# Exploring a nanobody interface through replacements

The target was the DksA C4-type domain-containing protein from Prosthecobacter.

Target sequence: MTDTDLSTKYTRVVKTSLGQWVQAMVVKEPLAITPQIHWKGVGRMLPVRALPENVEQARRAALKDRRFFRHCERCNEVRPVSLILEAGVCMDCIHKMQAVAA

Starting nanobody, numbered sequentially along its chain: QVQLQESGGGLVQPGGSLRLSCAASGFSSSGSPSYWVRQAPEKGLEWVSTINPDGTEKYYKDSVKGRFTVSRDNAKNTLYLQMNSLKPEDAAQYYCARYDDDGIPQFYRGQGTQVTVSS

Modelled complex:
């Protein structure tokens, strides 16, 4: 469920007449009051008739693409690279007392 | 509601020091700021330092490590940034901020305080 939750939050599937394309969340200007959320394709477009499990496998694989995602050194969760501060910790977890390793 | 007010900026010579303060009004430590960010003219916002709620974990941008120290006083709902050995590249508007993420990231910050380093 954790990988499924992350894939739902940080990836999406765009369905077109030419296929299904897994996209990764890219946060532009993450320190702005209103950050810009963009979506970039990851990997090859899947067939129009790709099975749901193959689409979900592609979403989970996208979370492992280091161009878009890294692990936070404090909470060990996968995050978009733009939400990980220069020090290696993500913006989300530092306001909590202590992240517990999974 | 939480209001954030930065203070302590000013004009210093290279090598000088300043201590910034960020007072949070309104209430609880859950609304307390944890971030220092800065923005030079015509540049984007840049993360500088972060501290966890009880003050035991402190993180810094590499270029300020050893020169800046973040701290907090939870009894006063106040966040501090001690800046030593200031350089011209540190000149910027400095903001304290609080980050919330419950789906969509949001960054709450004050009006900022100006730090100018004259050469």
């Amino acid at each position: 469920m954790t990988d499924t939750d992350l894939s739902t939050k940080y990836t999406r599937v765009v369905k077109t007449s030419l296929g299904q394309w897994v996209q990764a969340m890219v946060v532009k200007e993450p320190l702005a009051i209103t950050p810009q959320i963009h979506w970039k394709g990851v990997g090859r477009m899947l067939p129009v008739r790709a099975l749901p499990e193959n689409v979900e496998q592609a979403r989970r694989a996208a979370l492992k693409d280091r161009r878009f995602f890294r692990h936070c050194e404090r909470c060990n969760e996968v995050r978009p690279v733009s939400l990980i501060l220069e020090a290696g910790v993500c913006m989300d977890c530092i306001h909590k007392m202590q992240a517990v390793a999974a | 509601q939480v209001q954030l007010q930065e203070s302590g900026g000013g004009l210093v010579q290279p090598g000088g020091s300043l201590r910034l303060s960020c007072a949070a009004s309104g209430f609880s430590s859950s609304g307390s700021p944890s971030y220092w960010v800065r923005q030079a003219p015509e540049k984007g916002l840049e993360w500088v330092s972060t501290i966890n709620p009880d003050g035991t974990e402190k993180y810094y941008k590499d270029s300020v490590k050893g020169r800046f120290t973040v701290s907090r006083d939870n009894a006063k709902n106040t966040l501090y940034l001690q800046m030593n050995s200031l350089k011209p590249e540190d000149a910027a508007q400095y903001y304290c901020a609080r980050y919330d993420d419950d789906g969509i990231p949001q960054f709450y910050r004050g009006q900022g305080t100006q730090v100018t380093v004259s050469s």

Every structure and effect here came from a model's prediction and rating of the interface, not from measurement.

## Trial 1

We began with S32Y/T56S/Y99P/F107N in the binder. Predicted affinity fell sharply against the template, meaning the best design so far, here the starting nanobody. Binder Y99 had rested against target M91 and D92, and binder F107 against target L31 and M91. The variant could not be placed reliably, perhaps because both aromatic rings around M91 were gone.

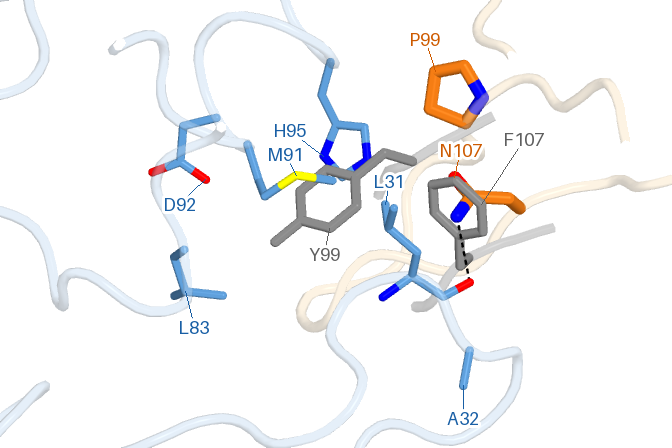
F107N and Y99P near target L31, M91 and D92, with old side chains gray, new ones orange and target residues blue. Only one of the repeated predictions is pictured each time, with dashes for its possible hydrogen bonds; a bond that most other predictions lack is treated as absent in the text.

## Trial 2

With P53Y/Y99M/D101Y/P105V, the modelled interaction got weaker. Binder P53 had fitted against target H95, K96 and M97; in a shifted pose, Y53 made a backbone hydrogen bond with M97 and reached V100. Binder M99 still touched target M91, but the salt bridge from binder D101 to target K9 disappeared, as did binder V37's contact with target L31. The new contacts apparently did not repay the losses.

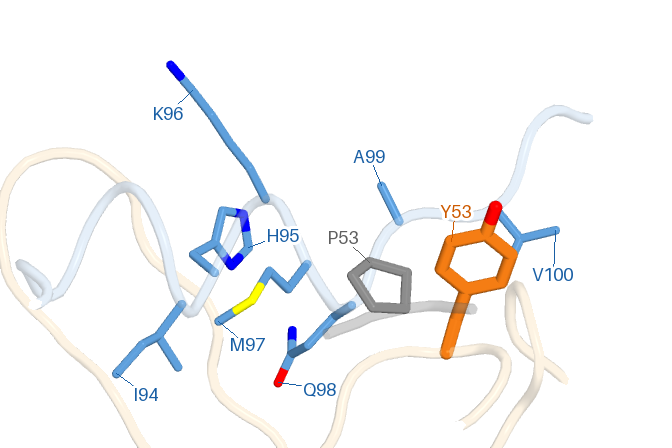
P53Y beside the target stretch from I94 to V100.

## Trial 3

P33Q/K58I/G103F came out far behind in the prediction. None of the original residues had touched the target consistently, and the variant had no dependable pose, so contacts did not explain the result.

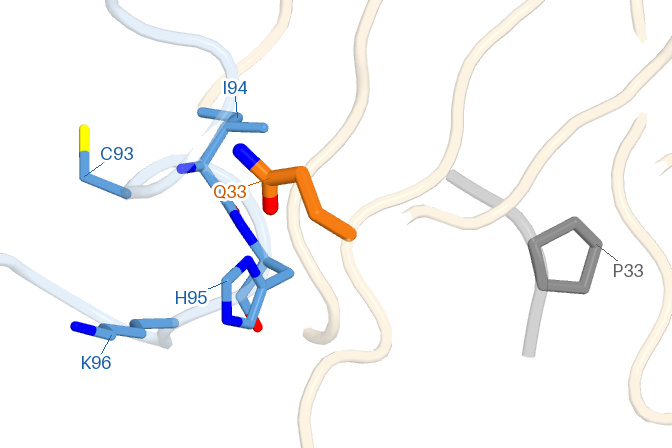
P33Q near target C93 to K96, with the variant laid onto the template's pose.

## Trial 4

For N52H/E57M/D101E, the predicted effect was strongly negative. Binder E57 had formed a salt bridge with target R74, and binder D101 another with target K9. No convincing complex emerged. Methionine cannot pair with arginine by charge, which offered one possible reason.

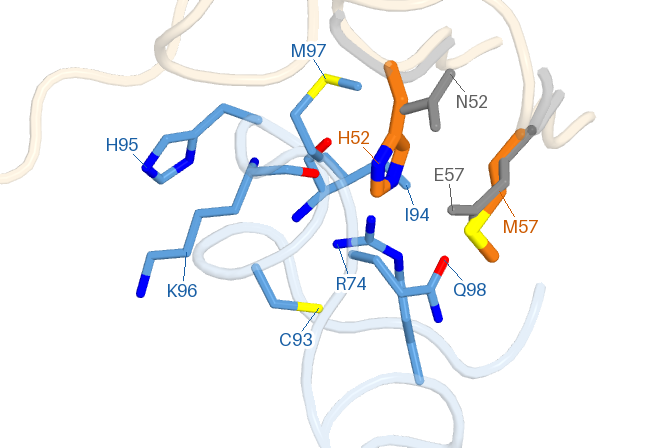
N52H and E57M near target R74, I94 and M97, with the variant overlaid on the template's pose.

## Trial 5

The S28T/P33A/T56S/F107Q variant was expected to be a weaker binder. Where binder F107 had covered target L31 and M91, glutamine only grazed target L31 to I33. The pose moved, and binder A33 met target M97, but binder P53 left target H95 and K96, and binder Y35 lost its hydrogen bond to the target's M91 backbone.

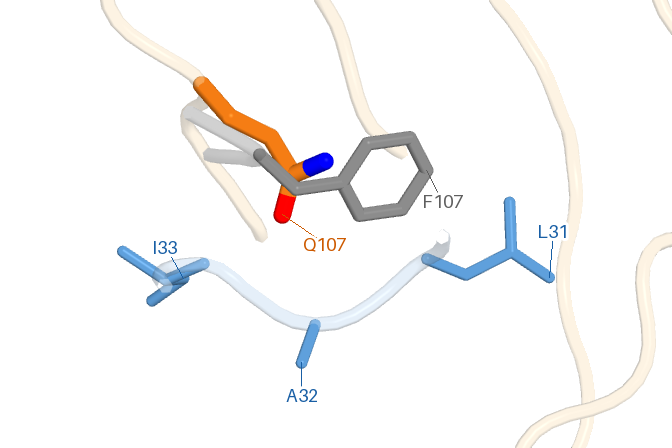
F107Q beside target L31, A32 and I33, with the old binder laid onto the new pose.

## Trial 6

Next came P33V/Y99G/I104L/P105S, and predicted affinity fell steeply. Of these binder residues, only Y99 had made substantial contact, with target M91 and D92. Glycine removes the side chain and loosens the backbone, which may have contributed to the lack of a clear pose.

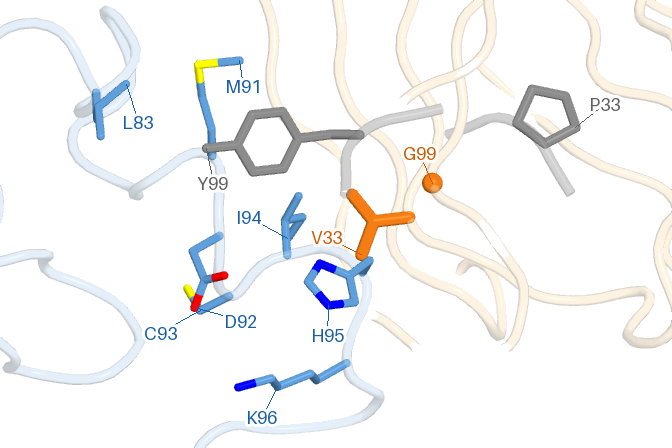
P33V and Y99G near target M91 to K96, with the variant placed on the template's pose.

## Trial 7

N52L/P53E/D54V/Y59I had a negative predicted effect. Binder L52 settled against target I94, binder E53 formed a salt bridge with target R74, and binder I59 kept the tyrosine's contacts with target A87 and V89. However, position 53 no longer lay against target H95 and K96, and binder Y35 lost its hydrogen bond. A new charge pair did not guarantee a gain.

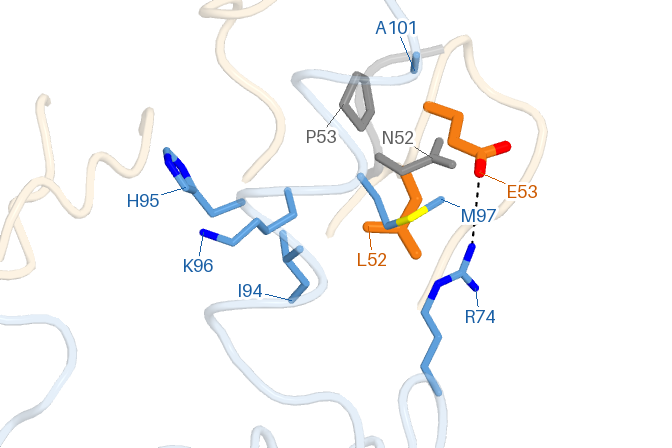
P53E and N52L among target R74, I94 and M97.

## Trial 8

Under S34L/Y99P/F107N, the modelled interaction got much weaker. As in trial 1, the two binder rings touching target M91 were removed, and no reliable pose remained. The repeat cast suspicion on the shared pair of replacements without separating their effects.

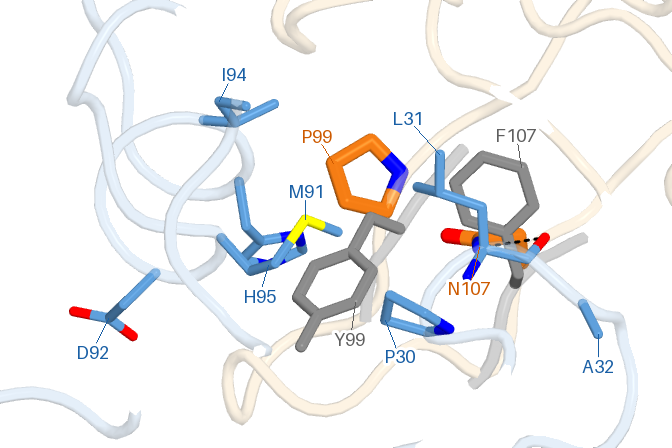
F107N and Y99P with target L31, M91 and D92.

## Trial 9

D101N/G103K/P105D/F107L finished far behind in the prediction. The binder gave up the charge that had paired with target K9, along with the ring against target L31 and M91. Leucine kept position 107 hydrophobic, but in this company the binder's placement became uncertain.

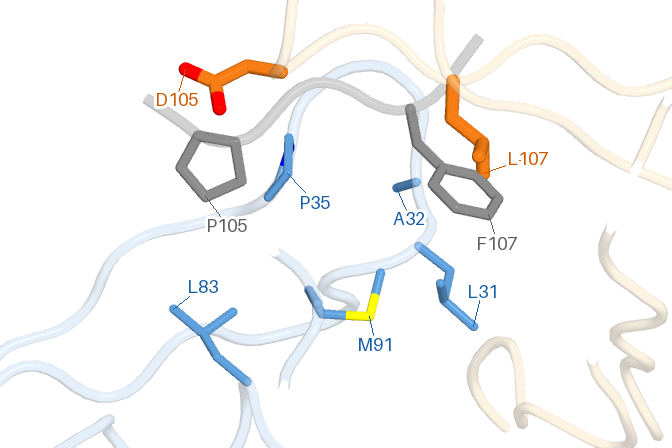
F107L and P105D near target L31, P35 and M91.

## Trial 10

With G31Y/S32Y/F107N, predicted affinity rose, and the variant became the template. Neither new tyrosine touched the target steadily. Binder N107 gave up the phenylalanine's contact with target M91, stayed against L31, and hydrogen-bonded to the target backbone at P30, A32 and I33. Binder P105 also gained contact with target P35 and I37, while binder Y35 lost its hydrogen bond.

A small amide can satisfy exposed backbone groups in a loop, which plausibly helped here. The same asparagine had appeared in trials 1 and 8, suggesting that the accompanying Y99P was the greater liability there.

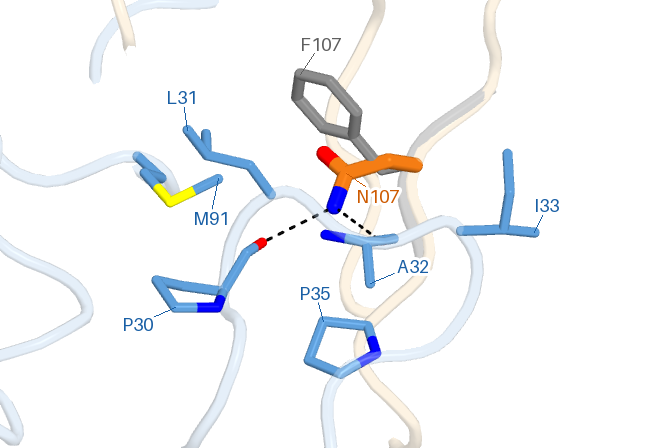
F107N beside target P30 to I33, P35 and M91.

## Trial 11

Y31G/P105Y/Q106R/N107Y was expected to be a much weaker binder than the new template. Bulky tyrosines replaced both the proline against target P35 and I37 and the asparagine bonded to the target backbone. No trustworthy pose resulted, possibly because the close fit along that loop was spoiled.

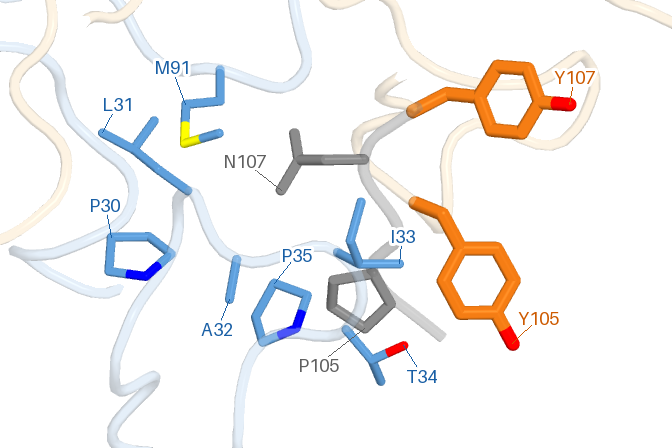
N107Y and P105Y along target P30 to P35, with the variant laid onto the template's pose.

## Trial 12

The predicted effect of S34M/T56S/Y99F/N107L was large and negative. Phenylalanine preserved the ring that had met target M91 and D92, but leucine's side chain could not reproduce binder N107's hydrogen bonds. That loss was a plausible cause, though the complex was too uncertain to show it.

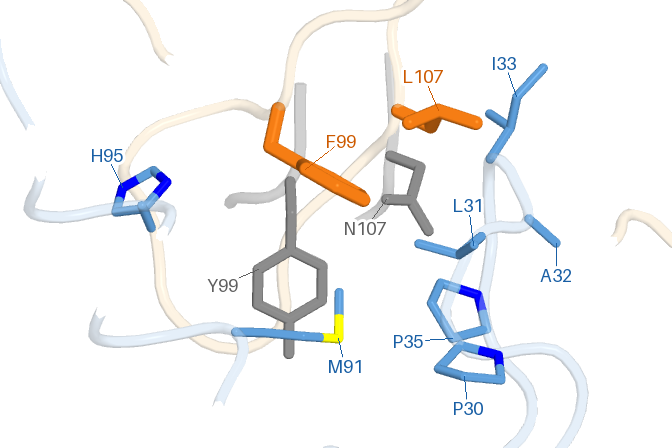
N107L and Y99F near target P30, L31, A32 and M91.

## Trial 13

After S34D/Y35H/P53S/Y99I, predicted affinity fell a long way. In a shifted pose, binder D34 hydrogen-bonded to target H95, and binder H35 to the target's M91 backbone. Yet binder S53 lacked the proline's packing on target H95 to M97, binder I99 kept only target M91, and the salt bridge to target K9 was lost. Added hydrogen bonds seemed a poor exchange for the earlier fit.

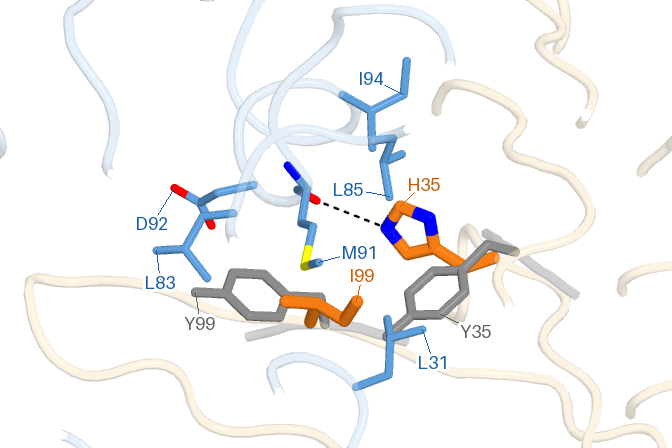
Y99I and Y35H among target L31, M91, D92 and I94.

## Trial 14

T50V/N52Y/D101S came out behind in the prediction. Binder V50 kept the contact with target I94, and binder Y52 lay across target R74, C93, I94 and M97, a patch the asparagine had only brushed. Binder S101 traded the salt bridge for hydrogen bonds to target D92 and H95. Meanwhile, binder P53 lost target H95 and K96, so the larger neighbour may have displaced useful packing.

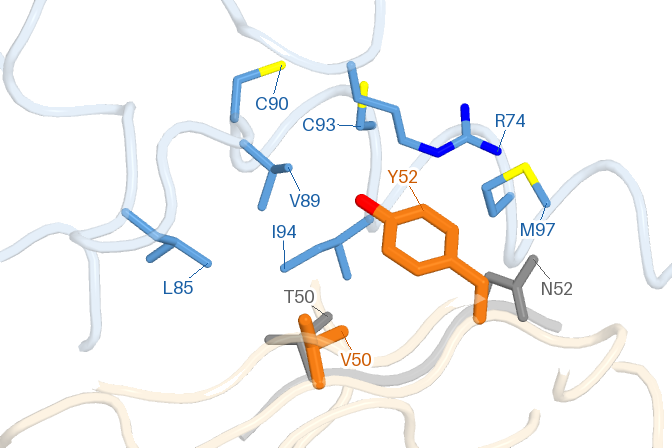
N52Y and T50V beside target R74, C93, I94 and M97.

## Trial 15

With D100K/D102E/G103F/I104L, the modelled interaction got stronger, and these replacements joined the template. None of the old residues had made steady contact; among the new ones, E102 and F103 merely skimmed the target around H95.

The larger changes were next door. Binder Y99 left target D92 to lean on target L31 and hydrogen-bond to its backbone. Binder D101 lost its salt bridge to target K9, but escaped the like charge of target D92 and met H95. The benefit was probably indirect, through a rearranged CDR3, the binder's third binding loop.

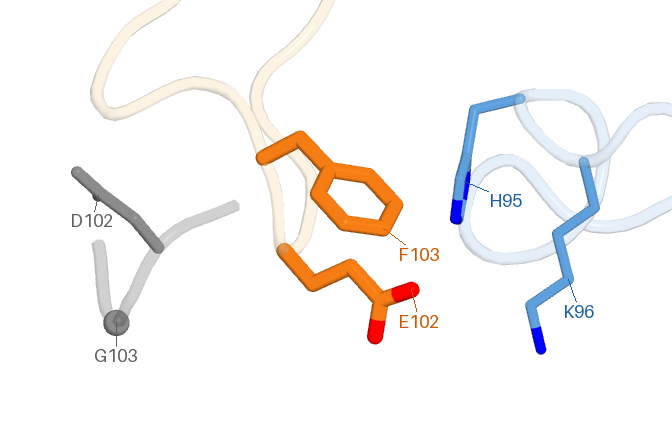
D102E and G103F near target H95 and K96, with the old binder overlaid on the new pose.

## Trial 16

S29F/P33V/Y99P had a strongly negative predicted effect. Proline lost the tyrosine's hold on target L31 and M91, and binder N107 lost its hydrogen bond to target I33. The binder shifted, bringing its V33 against target I94, M97 and Q98. Those gains apparently could not make up for the missing ring and hydrogen bonds.

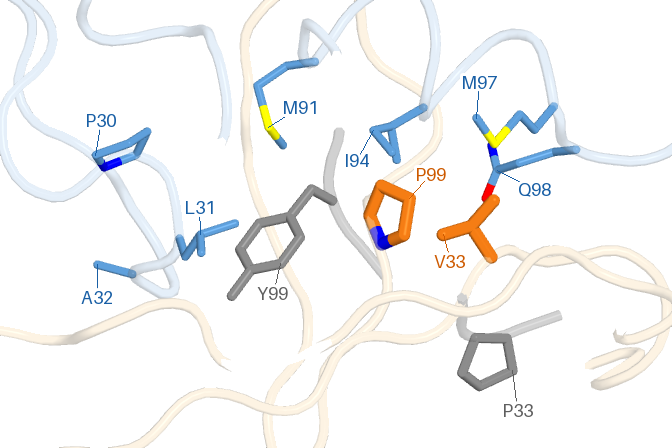
Y99P and P33V with target L31, M91, I94, M97 and Q98.

## Trial 17

T50F/N52Y/P53Y/E57W made the modelled interaction far weaker. Binder T50 had touched target I94, binder P53 had fitted against target H95 to M97, and binder E57 had paired with target R74. No credible pose was found, perhaps because the large aromatics crowded this surface while removing the salt bridge.

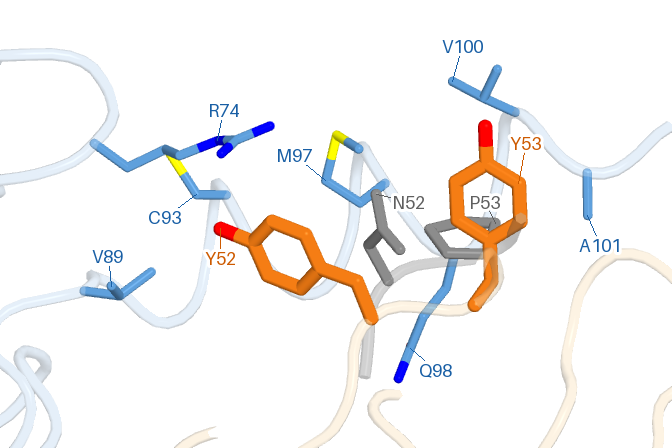
P53Y and N52Y near target R74, C93, M97 and V100.

## What the predictions favored

The best design came from trial 15 and carried G31Y/S32Y/D100K/D102E/G103F/I104L/F107N. It came out far ahead of the start in the prediction, with moderate confidence in its interface.

Final sequence: QVQLQESGGGLVQPGGSLRLSCAASGFSSSYYPSYWVRQAPEKGLEWVSTINPDGTEKYYKDSVKGRFTVSRDNAKNTLYLQMNSLKPEDAAQYYCARYKDEFLPQNYRGQGTQVTVSS

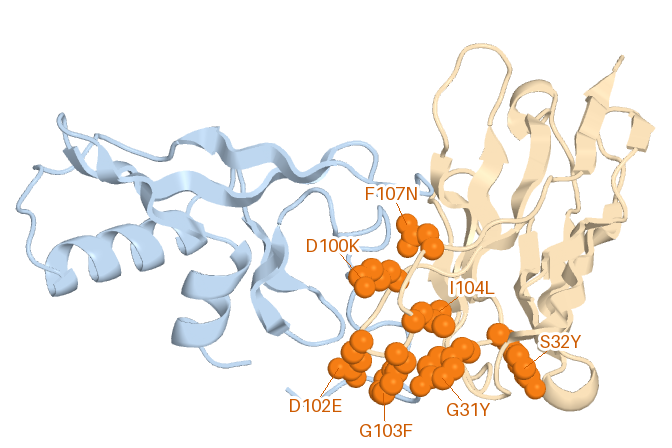
The final complex, with the target pale blue, the binder pale orange and side chains that differ from the start as orange spheres.

Along the target's P30 to I33 loop, the predictions favored hydrophobic packing combined with hydrogen bonds to the backbone. Binder V37 and L45 met target L31, and binder R109 lay against target I33. A small amide at binder 107 bonded to that loop, while tyrosine at binder 99 linked it to target M91.

Elsewhere, the favored design kept aromatic Y35, W47 and Y59 against the target surface formed by L85 to A87, V89 and I94. Compact binder T50, P53 and D54 fitted target I94 to M97. Acidic binder E57 paired with target R74, and basic binder K61 with target E86.

The predictions disfavored every combination that replaced binder P33, N52, P53, Y99 or D101, including those that added bulk around position 52. Because replacements always came in groups, no single one was shown to be decisive. Overall, the predictions favored refining CDR3 around Y99 while preserving the packing at P53, and avoiding new contacts that came at the expense of either.